Student: A leucine on one of the target's helices sits among several side chains of our nanobody. The target is an Actinomycetes protein of peptidase inhibitor family I36.

The target sequence is MRVSTALAGFTAAAGLIGLTAVPASAAPYDDCRGLQLVCVFEHPDHGGLAVWTGAEDGTYRINYRTRTTGSNVVNSSSSFAHIKAYSGGKSCYVYPGREANLPGGINDNIGQIVITNWNGGLPAC

The starting nanobody is QLQLVESGGGLVQAGGSMRLSCAASRNIINYVVGWHRQAPGKQRELVAKILPSRTFYADSVKGRFTISRDNTKNTVYLQMNSLKVEDTAVYYCAAVEIGGARFYWGQGTQVTVSS

This is the structural model for those sequences.
């Protein structure tokens, strides 16, 4: 059985072990941290679903769904994540191992994410 | 729509070697694929992950384990050498497409290292 990893119970819970053919993730935050990724979530405080994930250093243009729903970034990687607004020119970074709710001007307005080894001279989210 | 199936687990003597396979139901070239393990009474931990251009290893397995990928077979491998009793666990592979948000997990394969 693959249980949802909404934690508090690491072991298979009251549900049945392994009965589904393809387990769906029910705890995207745990999956993000488990693979040590940069993840964008649709609600503050890693609420709701993950809407974007990244892993390698690089510059990523952000699609419409992530742009208009992204509210929180969990940076479980060892790199910095720069979150740049689609419009309005605001940017901020999330330090390795940290999480941030996106500030006004970037929240629901993500244009680009850069994964890199420094803070970019940006303010912290 | 991605299915992952682990194989290759079993019983092995300490100091021995074993190779695990994670077969994917489709091309995984743009995926992050990770091997995790969960020992009895412990939390699941990332052991190794492979990206298009780099790999990562947990400190406890560096120098002993090697993750690799054969894109022509849609398979990710974990070569485990110099096995220790402490490596006994269920090993899972997991994957997510880069830029995507849907996580996929295999059902796991048991590795038991006897002393």
């Amino acid at each position: 059985m693959r249980v949802s990893t909404a934690l508090a119970g690491f072991t298979a819970a009251a549900g049945l072990i392994g009965l589904t053919a393809v387990p769906a993730s029910a705890a995207p935050y745990d999956d993000c941290r488990g693979l040590q990724l940069v993840c964008v979530f649709e609600h503050p405080d890693h609420g709701g679903l993950a809407v974007w994930t990244g892993a390698e250093d690089g510059t990523y243009r952000i699609n419409y769904r992530t742009r208009t729903t992204g509210s929180n970034v969990v940076n479980s990687s060892s790199s910095f994540a720069h979150i740049k607004a689609y419009s309005g020119g605001k940017s901020c970074y999330v330090y390795p191992g940290r999480e941030a709710n996106l500030p006004g001007g970037i929240n629901d307005n993500i244009g680009q994410i850069v994964i890199t080894n420094w803070n970019g001279g940006l303010p912290a989210c | 729509q991605l299915q992952l199936v682990e194989s290759g687990g079993g019983l092995v003597q300490a100091g021995g070697s074993m190779r695990l396979s994670c077969a994917a139901s489709r091309n995984i070239i743009n995926y992050v694929v990770g091997w995790h393990r969960q020992a009895p009474g412990k939390q699941r931990e990332l052991v190794a992950k492979i990206l298009p251009s780099r790999t990562f290893y947990a400190d406890s397995v560096k120098g002993r384990f090697t993750i690799s990928r054969d894109n022509t077979k849609n398979t990710v491998y974990l070569q485990m050498n110099s096995l220790k009793v402490e490596d006994t666990a269920v090993y899972y592979c997991a994957a997510v497409e880069i830029g995507g948000a849907r996580f996929y997990w295999g059902q796991g394969t048991q590795v038991t290292v006897s002393s």

How do the two fit together?

Tutor: The structures are computed, and so is every verdict on binding drawn from them; nothing is measured. That leucine is target Leu35, which meets the binder's His36, Leu46, Ala94 and Phe103. The binder's CDR2 loop reaches target Gln36 and Glu56, while CDR3 runs along the strand carrying target Thr53. Numbering is sequential along each chain rather than by an antibody scheme. Each design is compared with the parent, the best design up to that point.

Student: What does V32F in CDR1 do?

Tutor: It is predicted to weaken binding. Binder Val32 rests against target Leu37. Phenylalanine keeps that contact and also reaches target Gly54 and Ala55, so touching more residues does not by itself help. The ring may be too bulky to sit comfortably there. Valine stays.

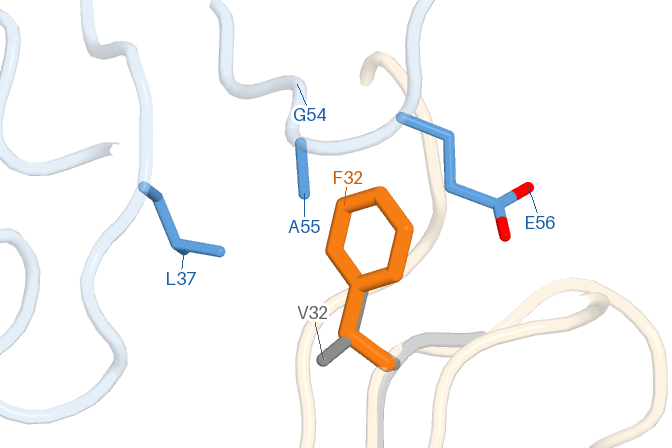
V32F beside target Leu37, Gly54 and Ala55, with the old side chain in gray, the new one in orange and the target's residues in blue. Here and below, any dashes link polar atoms that lie close in one sampled model; the text counts only contacts that most of the models share.

Student: And G100M, in CDR3?

Tutor: Predicted affinity rises. Like the glycine, binder Met100 hydrogen-bonds through its backbone to target Thr53, and the neighbouring binder Ala101 gains contact with target Trp52. The methionine side chain has no steady partner of its own, so the benefit may be indirect: replacing a flexible glycine could settle the loop against the strand. G100M joins the parent.

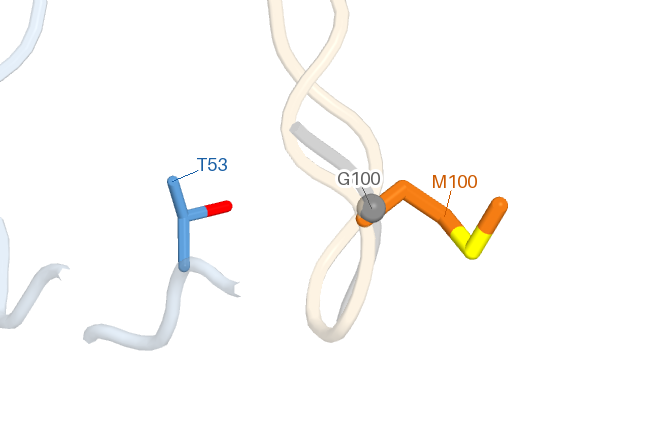
G100M with target Thr53.

Student: How does P52R in CDR2 fare?

Tutor: This design is predicted to bind more weakly. Binder Pro52 lies against target Glu56, which the arginine only grazes. Binder Ser53 loses its hydrogen bonds to that glutamate, and binder Leu51 loses target Ala55. Binder Arg54 gains a salt bridge to the glutamate and binder Ile98 picks up the alanine, but apparently these do not compensate. Proline's rigidity may hold the turn in shape, and it is retained.

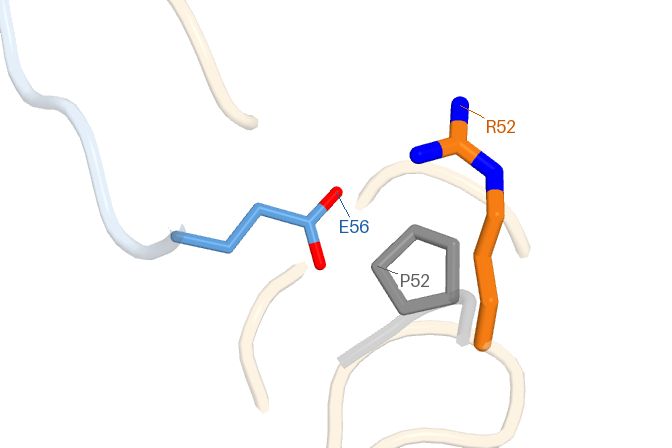
P52R near target Glu56, with the old binder laid onto the new pose.

Student: What about R54Y, further along CDR2?

Tutor: Predicted affinity is about the same. Binder Arg54 forms a salt bridge with target Asp57 in this parent, whereas tyrosine finds no lasting contact and the binder shifts position. The salt bridge seems to be worth little, as is common for charge pairs exposed to water. The parent is unchanged.

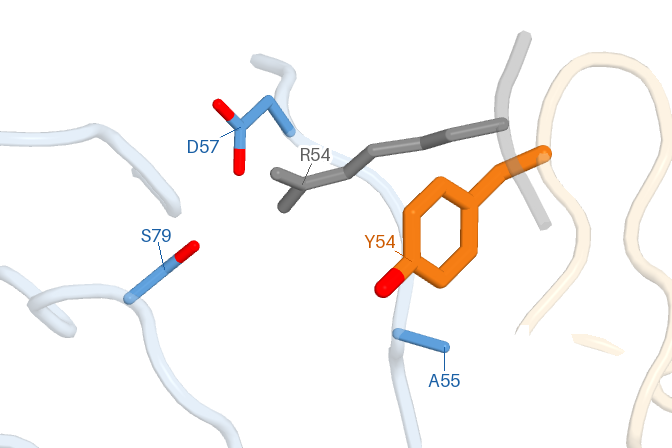
R54Y with target Ala55, Asp57 and Ser79.

Student: R102E reverses a charge in CDR3. What happens?

Tutor: The modelled interaction gets stronger. Binder Arg102 has no stable contact with the target, but the glutamate lies against target Arg2. A negative side chain plausibly suits the target's positively charged amino-terminal end better, although the contact is not a defined salt bridge. The parent now carries G100M+R102E.

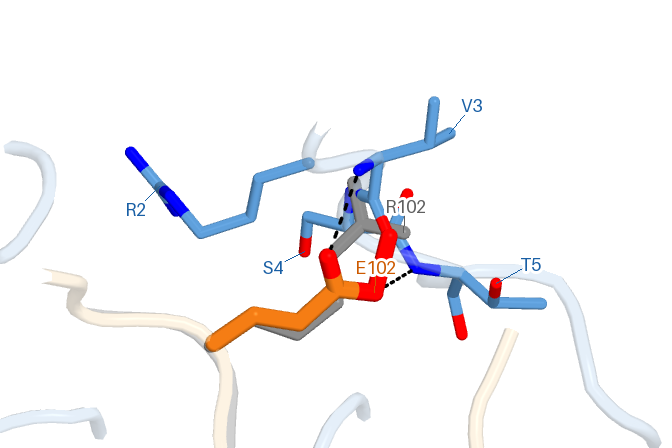
R102E near target Arg2, Val3, Ser4 and Thr5, with the old binder overlaid on the new pose.

Student: What comes of R54K?

Tutor: There is no real change in predicted affinity. In the current parent, binder Arg54 only brushes target Glu56 and Asp57, and lysine does likewise. One long positive side chain replaces another at the fringe of the interface, and the parent keeps arginine.

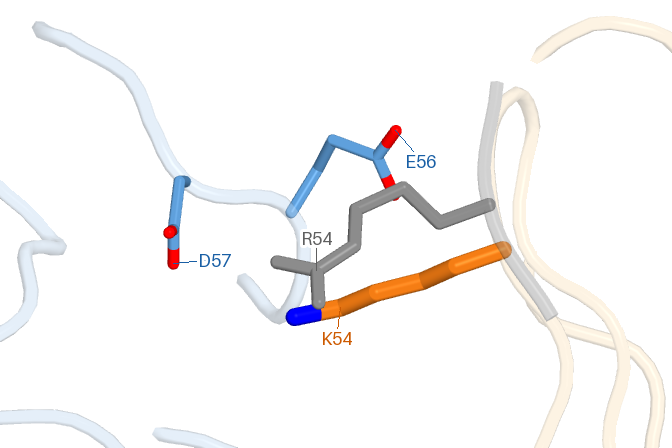
R54K beside target Glu56 and Asp57.

Student: And K49S, at the start of CDR2?

Tutor: Predicted affinity falls sharply. Binder Lys49 hydrogen-bonds to the backbone of target Leu35 and Gln36. Serine makes no dependable contact and the binder moves, with a new contact between binder Val96 and target Leu37 failing to make up the loss. Lysine's length probably matters, since it delivers a charged donor to backbone oxygens that a short hydroxyl side chain cannot reach. Lysine stays.

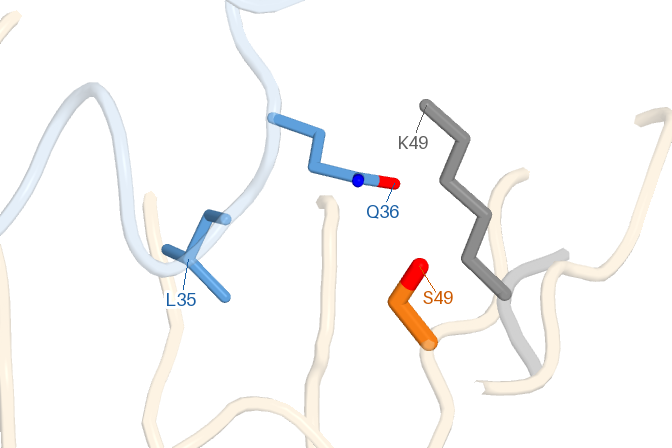
K49S with target Leu35 and Gln36.

Student: How does R54Q compare with the parent?

Tutor: It is predicted to bind about as tightly. Glutamine settles against target Glu56, where binder Arg54 only skims that residue and its neighbour Asp57. Even beside two acidic residues, this position does not appear to need a positive charge. The mutation is not carried forward.

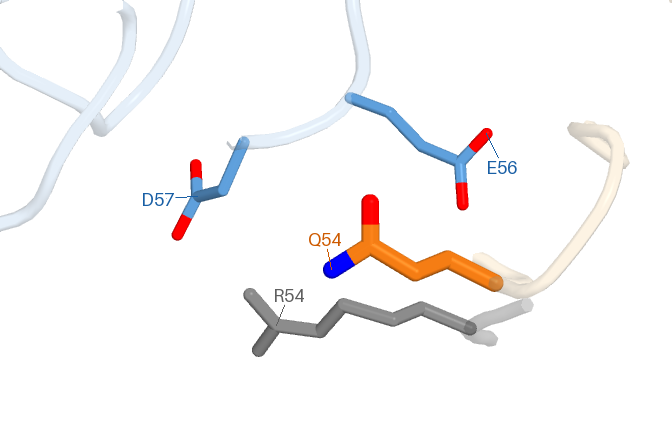
R54Q near target Glu56 and Asp57.

Student: What does G99N do in CDR3?

Tutor: The modelled interaction gets weaker. Asparagine preserves the backbone-to-backbone hydrogen bond between binder Gly99 and target Thr53, and even adds a hydrogen bond to target Trp52. The contacts therefore do not explain the loss. Perhaps the loop needs a backbone shape that glycine adopts most easily. The parent keeps its glycine.

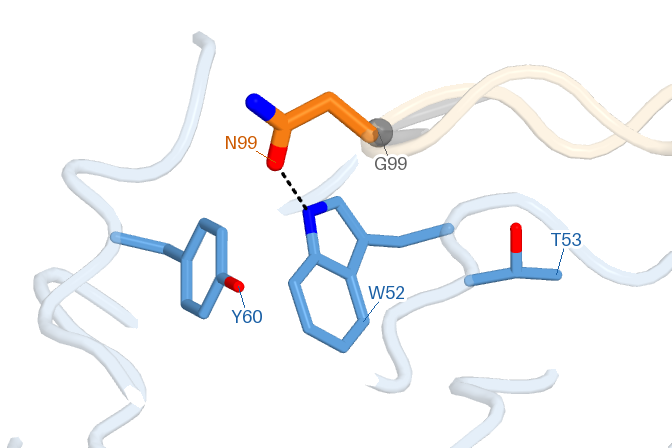
G99N with target Trp52, Thr53 and Tyr60.

Student: What about P52R, now on the parent with G100M+R102E?

Tutor: Predicted affinity is lower here too. This time the arginine replaces proline's packing against target Glu56 with a salt bridge. However, the binder shifts, bringing its Arg44 against target Leu7 and its Trp105 against target Asp31, and binder Ser53 again loses its hydrogen bonds to the glutamate. Both designs share that loss, which suggests that the turn's geometry matters more than an added charge pair. Proline remains.

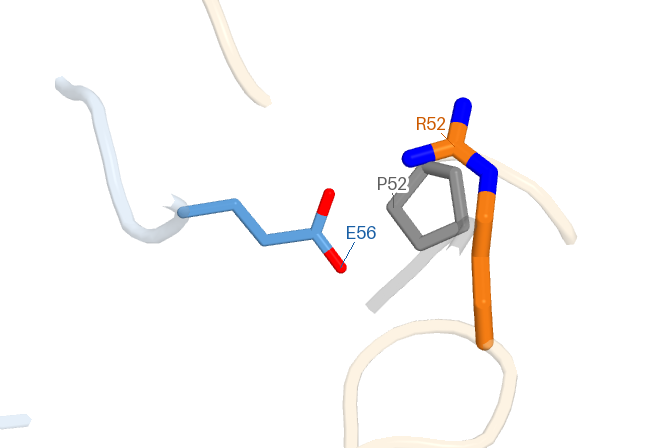
P52R beside target Glu56.

Student: How does A101M in CDR3 turn out?

Tutor: It is predicted to bind much more weakly. Binder Ala101 fits against target Ala50, Val51 and Trp52. Methionine keeps the first two but trades the tryptophan for target Arg65. The pose changes, and binder Met100 loses its backbone-to-backbone bond with target Thr53. The longer side chain likely pries the loop away from the strand, so alanine stays.

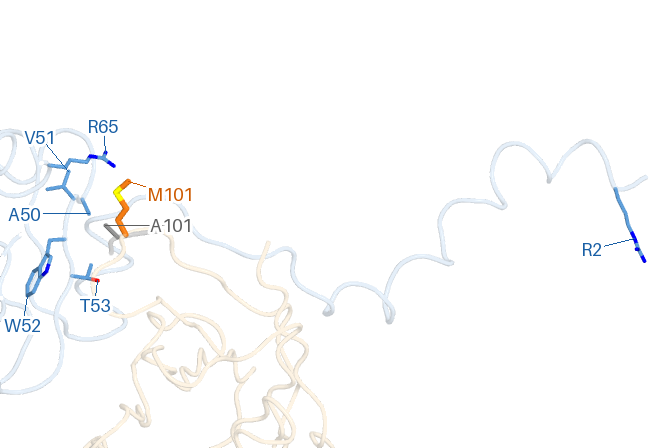
A101M among target Ala50, Val51, Trp52, Thr53 and Arg65.

Student: And I98F, in the same loop?

Tutor: Predicted affinity falls a long way. Binder Ile98 makes only glancing contact with target Thr53 and Tyr60, and phenylalanine retains just the light touch on the threonine. So small a difference does not account for so large a drop. The branched isoleucine might support the loop's shape, but that is a guess. The mutation is dropped.

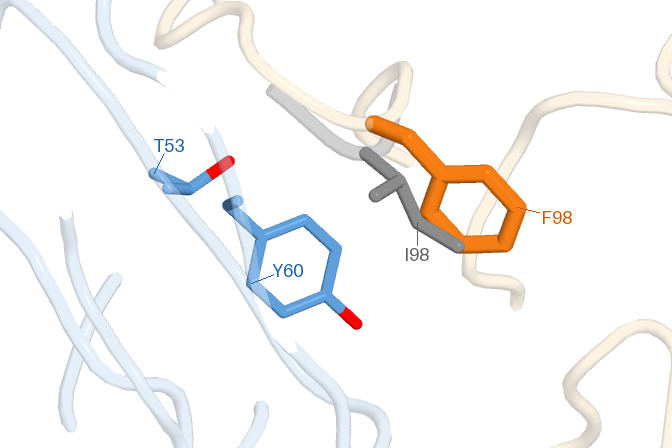
I98F near target Thr53 and Tyr60.

Student: What is the effect of V32N in CDR1?

Tutor: It is predicted to weaken binding greatly. Asparagine sits against target Leu37 just as binder Val32 does, but it presents a polar amide to a hydrocarbon side chain, probably giving up water without gaining a hydrogen bond to the target. Together with V32F, this suggests that the position needs something both compact and nonpolar. Valine is kept.

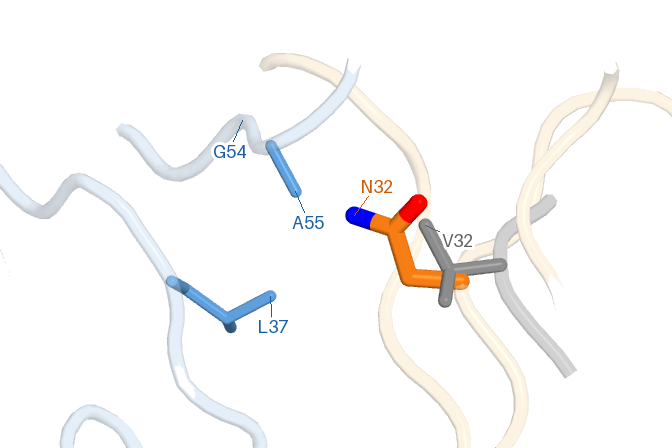
V32N with target Leu37, Gly54 and Ala55.

Student: What about F56W in CDR2?

Tutor: This design is predicted to bind more tightly. Binder Phe56 touches target Gln36 in the starting design but has no steady contact in the current parent. Tryptophan does lie against that glutamine, presumably because its larger ring system spans the gap more readily. The parent becomes G100M+R102E+F56W.

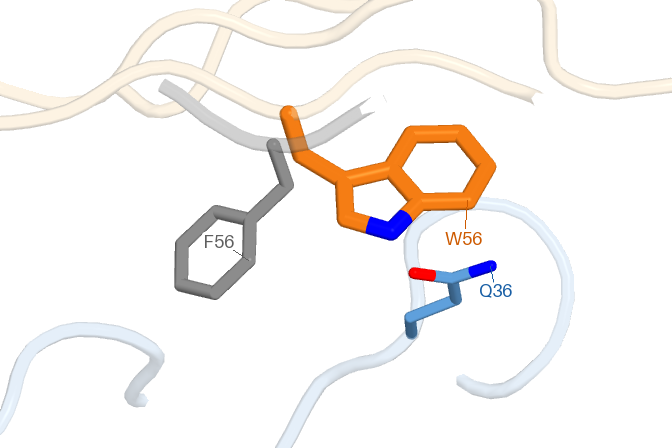
F56W beside target Gln36.

Student: How does S53M in CDR2 fare?

Tutor: The modelled interaction is about as strong as before. Binder Ser53 hydrogen-bonds to target Glu56 through both its backbone and its hydroxyl. Methionine keeps the backbone bond and substitutes packing for the other, apparently an even exchange. Serine stays in the parent.

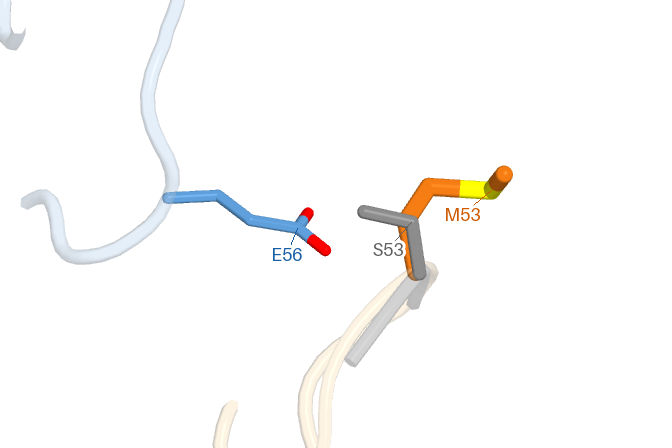
S53M with target Glu56.

Student: V96I adds a single carbon in CDR3. What follows?

Tutor: Predicted affinity is far lower. Binder Val96 lightly touches target Leu35, Leu37 and Thr53, while isoleucine presses on the threonine alone. The extra carbon may crowd the residue to which CDR3 hydrogen-bonds, though the contacts do not establish why the cost is so high. The parent keeps valine.

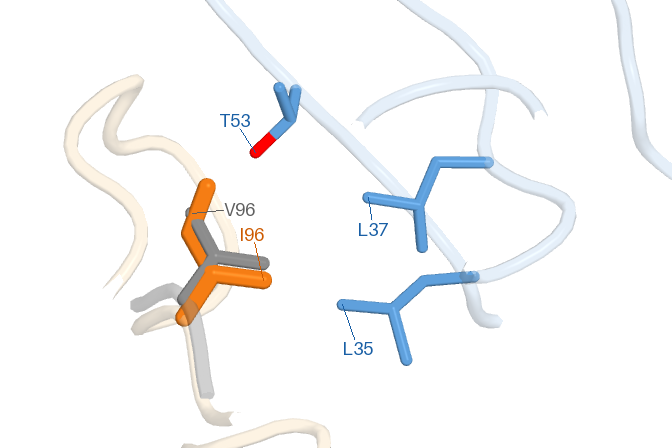
V96I among target Leu35, Leu37 and Thr53.

Student: And S53L in CDR2?

Tutor: Predicted affinity holds roughly level. Like methionine, leucine gives up the serine's side-chain hydrogen bond to target Glu56, leans against that residue instead, and preserves the backbone bond. The backbone thus seems to matter more here than the side chain. The parent stays as it is.

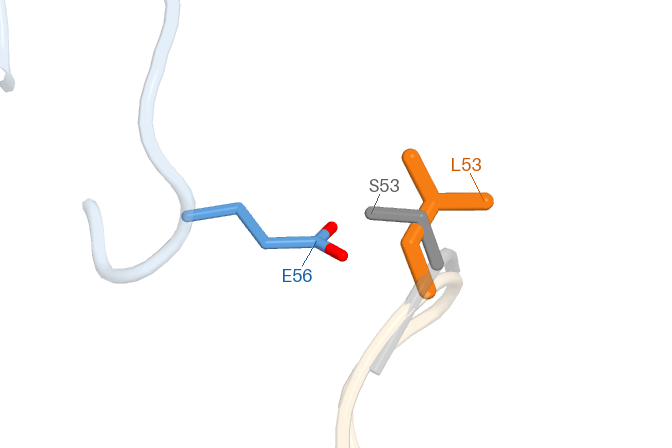
S53L beside target Glu56.

Student: Which design is best overall?

Tutor: The one carrying G100M+R102E+F56W. It is predicted to bind far more tightly than the starting design, and its interface is modelled with confidence.

Its sequence is QLQLVESGGGLVQAGGSMRLSCAASRNIINYVVGWHRQAPGKQRELVAKILPSRTWYADSVKGRFTISRDNTKNTVYLQMNSLKVEDTAVYYCAAVEIGMAEFYWGQGTQVTVSS

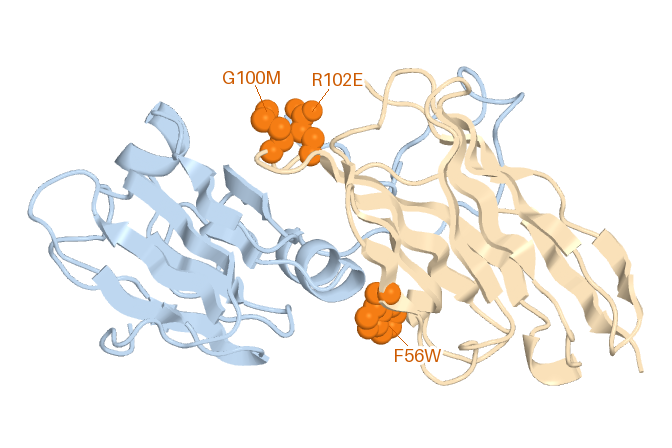
The whole final complex, with the target in pale blue, the binder in pale orange and the side chains of G100M+R102E+F56W as orange spheres.

Student: So what does this target want from a binder?

Tutor: The predictions favor a close nonpolar fit around target Leu35 and Leu37, with compact valines at binder positions 32 and 96. Binder His36, Leu46 and Phe103 also cover this patch, though no mutation tests them. Alongside it, they favor lysine at binder position 49 to reach the backbone of target Leu35 and Gln36, and tryptophan at binder position 56 to lie against that glutamine.

In CDR3, they favor backbone hydrogen bonds to target Thr53, with the binder keeping Ile98, Gly99 and a small Ala101, and taking methionine over glycine at position 100. Glutamate is preferred to arginine at binder position 102, near the target's amino terminus, where it touches target Met1 in the final model. In CDR2, binder Pro52 appears to position the turn against target Glu56, while binder positions 53 and 54 tolerate every substitution tried.

They argue against extra bulk at binder positions 32, 96, 98, 99 and 101, a polar side chain at 32, a short one at 49, and arginine in place of Pro52. Several of those changes add a contact and still lower predicted affinity, so a new contact always has to be weighed against the fit it may disturb.